# Tuning a minibinder against Enterococcus signal peptidase I

The target was signal peptidase I from Enterococcus, possibly a single domain of it.

Target sequence: MYIWANGQLQKKKKKGPYIFICLLLCVVFTYSLHRYHFHQVTGTSMEDTLVNGNIVIVDKFSSLTRYSIIAIQRSSTDEIVKRIIGIPGDSIKVHENELTLHLGNEPHSPTEIFRLSPEAVAQMNHLTYLPENTYFVLGDNPDISEDSRTFGLVSHSRILGKVIFK

Starting minibinder sequence: MSRAVEEYLEEVLPPEARERVVEFTVEIPGGEARVYSTRVGDRVVYVVQPPNTDDAPLPIPYAEAHEDALEYLLAKARRASR

All structures and binding outcomes described here were computational predictions, and none was measured.

## The first helix and the loop before helix 3

The first variant, E11R in helix 1 of the binder, was about as likely to bind as the starting design, by the model. Neither the glutamate nor the arginine kept up a contact with the target, so the reversed charge apparently had nothing to act on. The starting design remained the baseline.

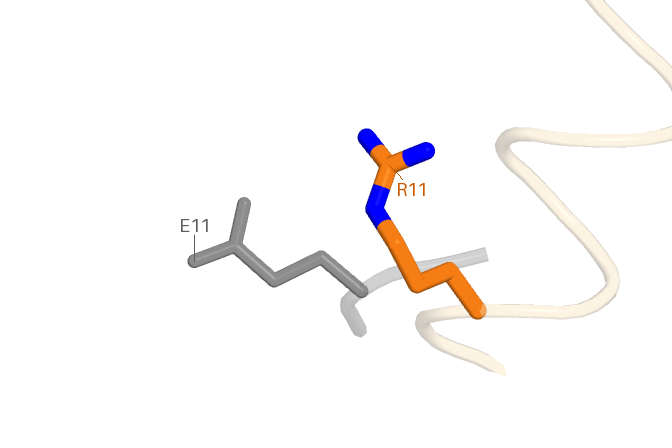
Binder substitution E11R, with no target residue near enough to draw; close-ups show the old side chain in gray, the new one in orange and any target residues in blue. The close-ups each come from a single predicted structure, whose polar contacts are dashed; the text goes by what most predictions agree on, which may be fewer bonds.

P57Y+Y62P, in the binder loop leading into helix 3, was predicted to improve binding and became the baseline. Position 57 had no lasting target contact before or after, while P62 grazed target E106, which Y62 had not engaged. So faint a contact explained little. Proline restricts the backbone, so removing one and adding another may have reshaped the loop, but this variant could not separate the two effects.

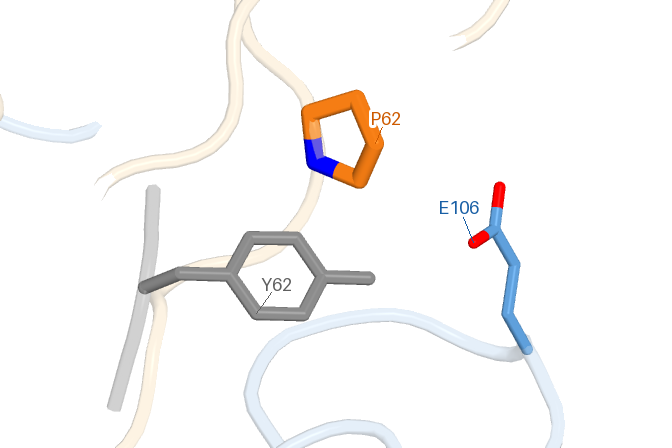
Binder substitution Y62P beside target E106, with the old binder laid onto the new pose.

A65Y, further along that loop, was inferior to the baseline by the score and was dropped. The alanine had only brushed target T65, whereas the tyrosine packed against it. More contact did not make a better design here, perhaps because fitting a large ring beside a small polar residue cost more than the packing returned.

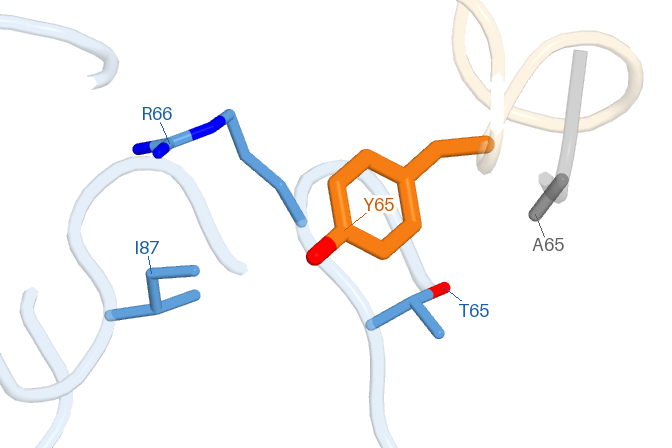
Binder substitution A65Y with target T65, R66 and I87.

P62W+R78K, pairing a loop substitution with one in helix 3, left predicted binding essentially unchanged. Despite its bulk, binder W62 skimmed target E106 just as the proline had. Binder K78 preserved the arginine's hydrogen bond to the backbone of target D48 and added packing against that residue, which suggested that either long, positive side chain could serve as the donor. Neither substitution was kept.

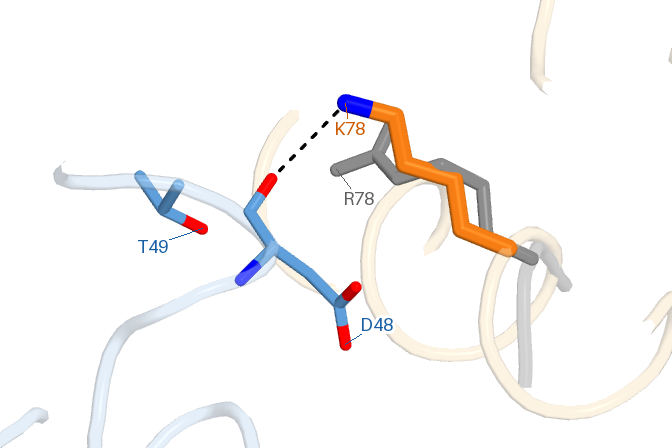
Binder substitution R78K with target D48 and T49.

The loop substitution I60A made the design more likely to bind, by the model, and was carried forward. Alanine still rested against target Y67, as isoleucine had, and new packing appeared elsewhere: binder P59 on target P110, binder P61 on target Y67, and binder R79 on target D48. Trimming the branched side chain probably let the neighboring prolines settle against the target's rings. A smaller residue can help through what it allows its neighbors to do.

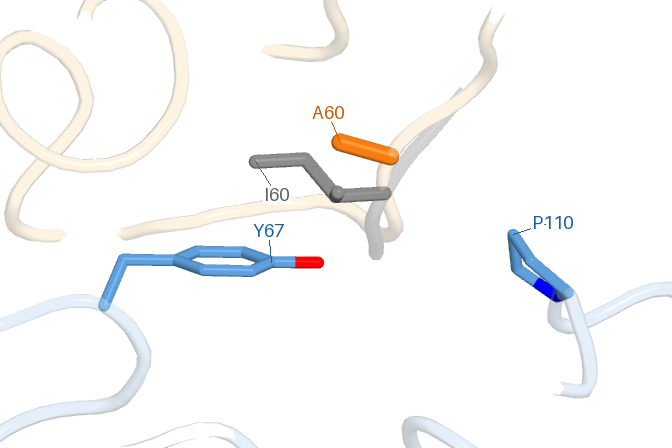
Binder substitution I60A with target Y67 and P110.

## The middle of helix 3

Y72E was predicted to impair binding severely and was discarded. Binder Y72 had packed against target Y67, R83 and I85 and formed a hydrogen bond with target E112. With glutamate there, the binder could not be placed on the target with confidence. Tyrosine offers both a broad ring for packing and a hydroxyl that can donate a hydrogen bond. Glutamate offers neither, and its negative charge may also have been repelled by target E112.

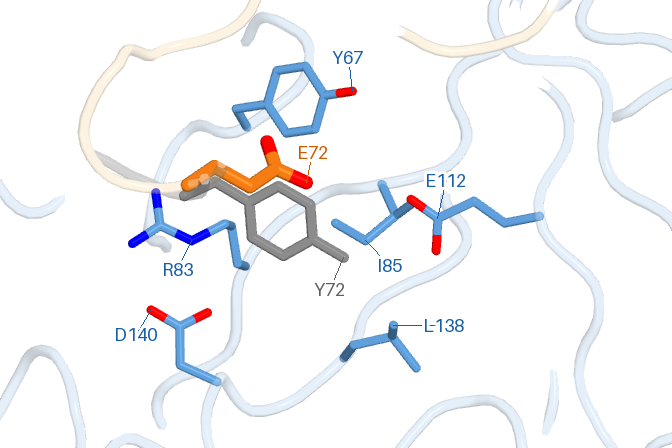
Binder substitution Y72E laid onto the earlier design's pose, among target Y67, R83, I85, E112, L138 and D140.

E71D+Y72E was far inferior to the baseline by the score. Binder E71 had lain against target T49 and formed salt bridges with target R83 and K166, next to the patch covered by binder Y72. Again no reliable pose emerged, and the baseline stood. Aspartate keeps the charge with a shorter reach, which could strain such salt bridges, but Y72E alone had already caused a large drop, so the effect of E71D remained unknown.

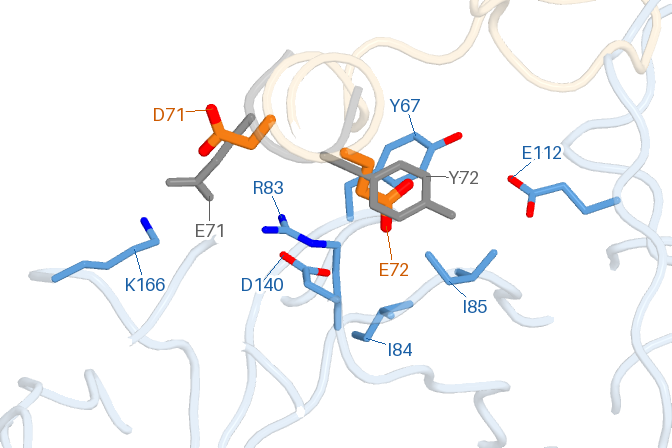
Binder substitutions E71D+Y72E laid onto the earlier design's pose, with target residues including Y67, R83, I85, E112 and K166.

## Helix 1, the strands and the loop around the contact face

E11R, now on the baseline carrying P57Y+I60A+Y62P, was superior by the score and was adopted. In this background binder E11 had come to pack against target H108 and form a hydrogen bond with it. Arginine kept the packing without the hydrogen bond, and its long chain and flat guanidinium group may have suited the histidine ring better. The same substitution had made no difference when position 11 lacked a partner, so a neutral result need not hold once the rest of a design has changed.

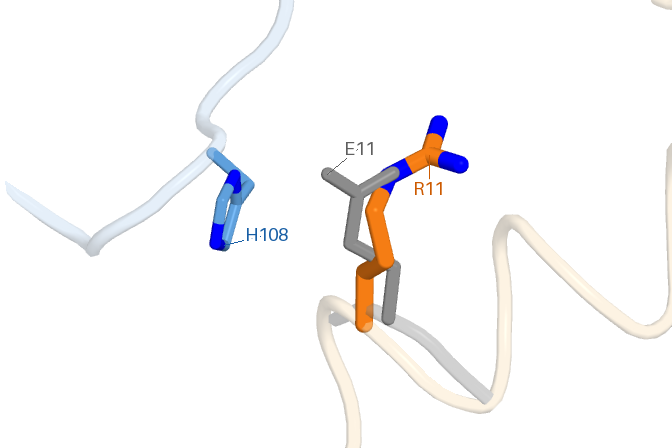
Binder substitution E11R beside target H108.

With T38V+A60V, in strand 2 and the loop before helix 3, the design was much less likely to bind, by the model. Binder position 38 had no stable target contact in either form. Binder V60 still packed against target Y67, but the adjacent P61 lost the contact with that ring that it had gained with I60A. Valine branches near the backbone like isoleucine and may have held the loop off in the same way, although T38V could also have contributed through the binder's own fold. Both were set aside.

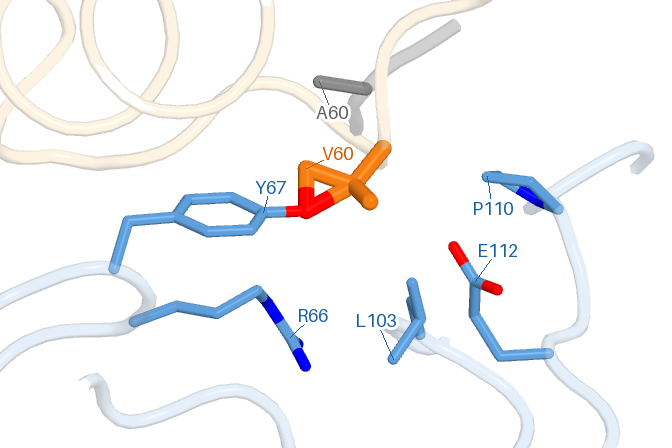
Binder substitution A60V with target R66, Y67, L103, P110 and E112.

H66P, at the start of helix 3, was predicted to improve binding and joined the baseline. Neither histidine nor proline held a contact with the target, so the contacts gave no explanation. Proline is often well tolerated in the first turn of a helix, and here it may have steadied the junction between the binder's loop and helix.

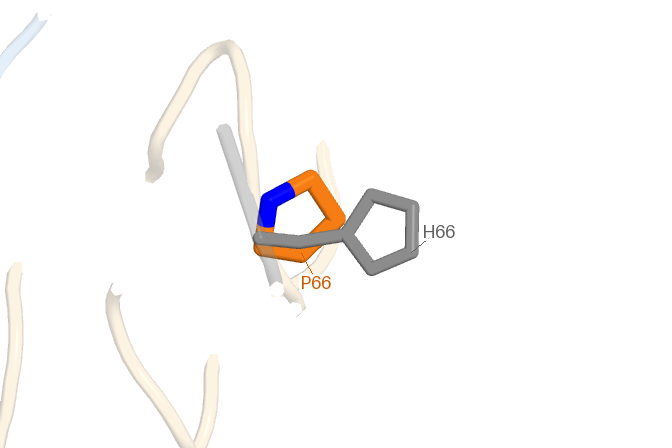
Binder substitution H66P, with no target residue close enough to be shown.

Y57P, a return to the starting residue, was inferior by the score, and the tyrosine stayed. Neither residue engaged the target steadily. The variant even gained packing between binder V12 and target H108 and a salt bridge between binder R43 and target E106, so the contacts did not account for the decline. The reversal did show that tyrosine was preferred on its own in this background, possibly because proline constrained the loop unfavorably.

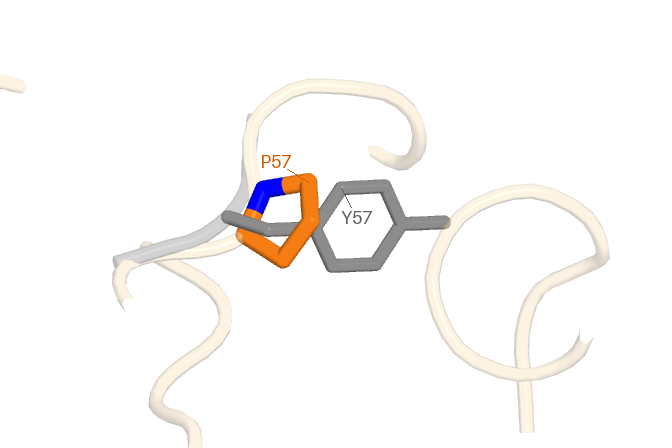
Binder substitution Y57P, with no target residue within drawing range.

E27P+Y57P, which combined that reversal with a substitution in strand 1, was predicted to impair binding greatly and was not retained. Neither position had a persistent target contact before or after, yet binder P61 lost its packing on target R66, as did binder R78 on target D48. The drop was larger than with Y57P alone, which pointed to an added cost from E27P. Proline lacks the backbone NH used in pairing strands and may have distorted the binder's sheet.

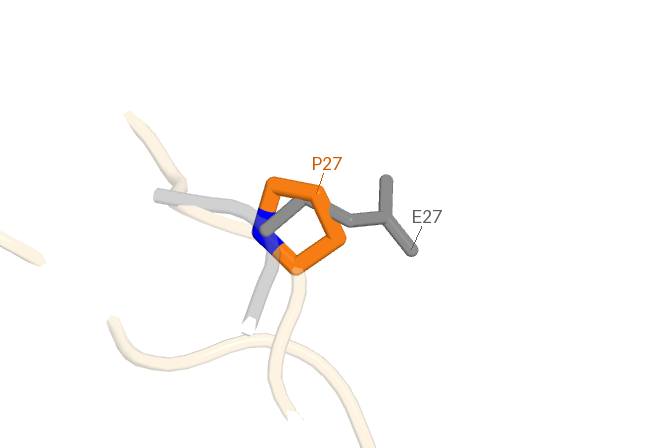
Binder substitution E27P, with no target residue near enough to appear.

## The edges of the interface

P14I, in the loop after helix 1, left the design far less likely to bind, by the model, and was rejected. The proline's light touch on target H108 disappeared. Further away, binder P61 no longer packed against target R66 and Y67, nor binder R78 against target D48. These scattered losses suggested that a bulky, branched hydrophobic residue in this loop altered how the whole binder sat.

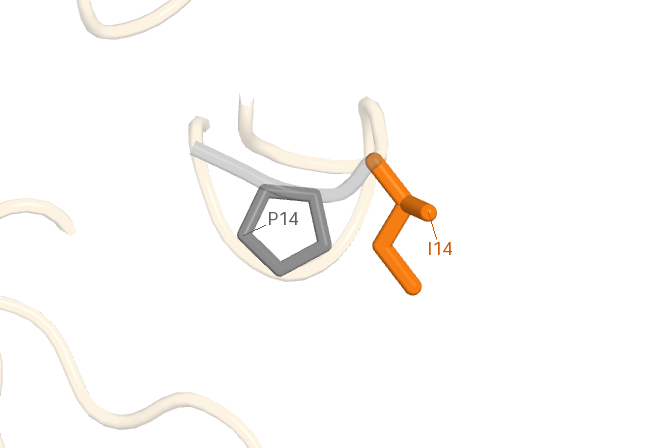
Binder substitution P14I, with the old binder laid onto the new pose and no target residue close enough to draw.

A75K, in helix 3, came out about level with the baseline by the score. Alanine had packed against target D140, whereas lysine reached target D48 and T49 and donated a hydrogen bond to the D48 backbone. Meanwhile binder A60 lost its packing on target Y67, binder D68 its backbone hydrogen bond with target R83, and binder E71 its packing on target T49. The gains and losses seemed to cancel, and alanine was retained.

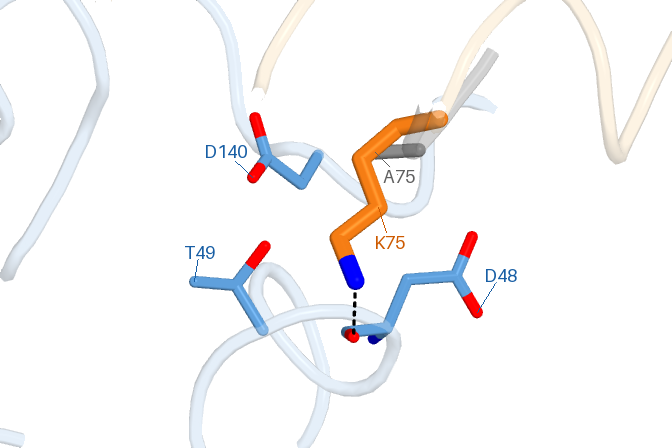
Binder substitution A75K with target D48, T49 and D140.

P14S+E64D, in two separate binder loops, was predicted to improve binding and became the baseline. Serine gave up the faint contact with target H108, and the shorter aspartate only grazed target T65, against which glutamate had packed. Elsewhere, binder R43 regained its salt bridge with target E106. Small polar side chains may have allowed a more comfortable fit, though neither substitution could be credited alone. Since both serine and isoleucine at position 14 lost the touch on target H108, that loss was unlikely to explain the P14I result.

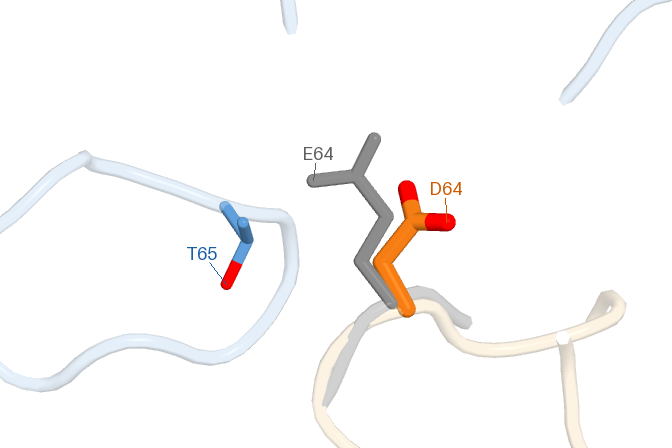
Binder substitution E64D beside target T65.

## The interface as a whole

The best design carried E11R+P14S+P57Y+I60A+Y62P+E64D+H66P. It was far superior to the starting design by the score, and its interface was predicted with confidence.

Its sequence: MSRAVEEYLERVLSPEARERVVEFTVEIPGGEARVYSTRVGDRVVYVVQPPNTDDAYLPAPPADAPEDALEYLLAKARRASR

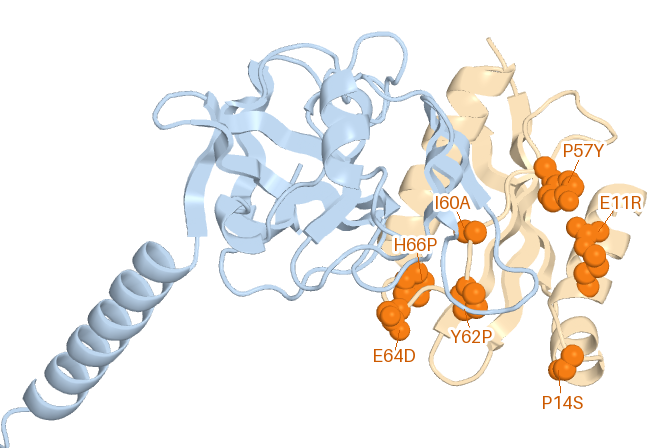
The whole final complex, with the target in pale blue, the binder in pale orange and the side chains that differ from the start as orange spheres.

The predictions favored a binder anchored by helix 3, whose contacting residues all survived from the start. An aromatic side chain, binder Y72, covered target Y67, R83 and I85, with the small binder A69 also against target Y67. Acidic residues met the target's positive charges: binder D68 paired with target K162, and binder E71 with target R83 and K166. Basic residues further along met its negative ones: binder K76 paired with target E112, and binder R79 and R82 with target D48, whose backbone accepted a hydrogen bond from binder R78. Of these positions only 72 was varied alone, so the roles of the others rested mainly on the modelled contacts.

In the preceding binder loop, the predictions favored a small alanine at position 60, with P59 and P61 lying on the target patch formed by R66, Y67, L103 and P110. They also preferred arginine at binder position 11 once it could reach target H108. Several binder residues with little or no contact were favored too: Y57 and P66 individually, and P62, S14 and D64 as parts of paired substitutions.

The predictions argued against glutamate at binder position 72, tyrosine at 65, isoleucine at 14 and proline at 57, and probably against a branched side chain at 60 and proline at 27. Overall, they favored keeping the aromatic anchor and its flanking charges, with compact residues where the loop met the target, over adding bulk to gain contacts.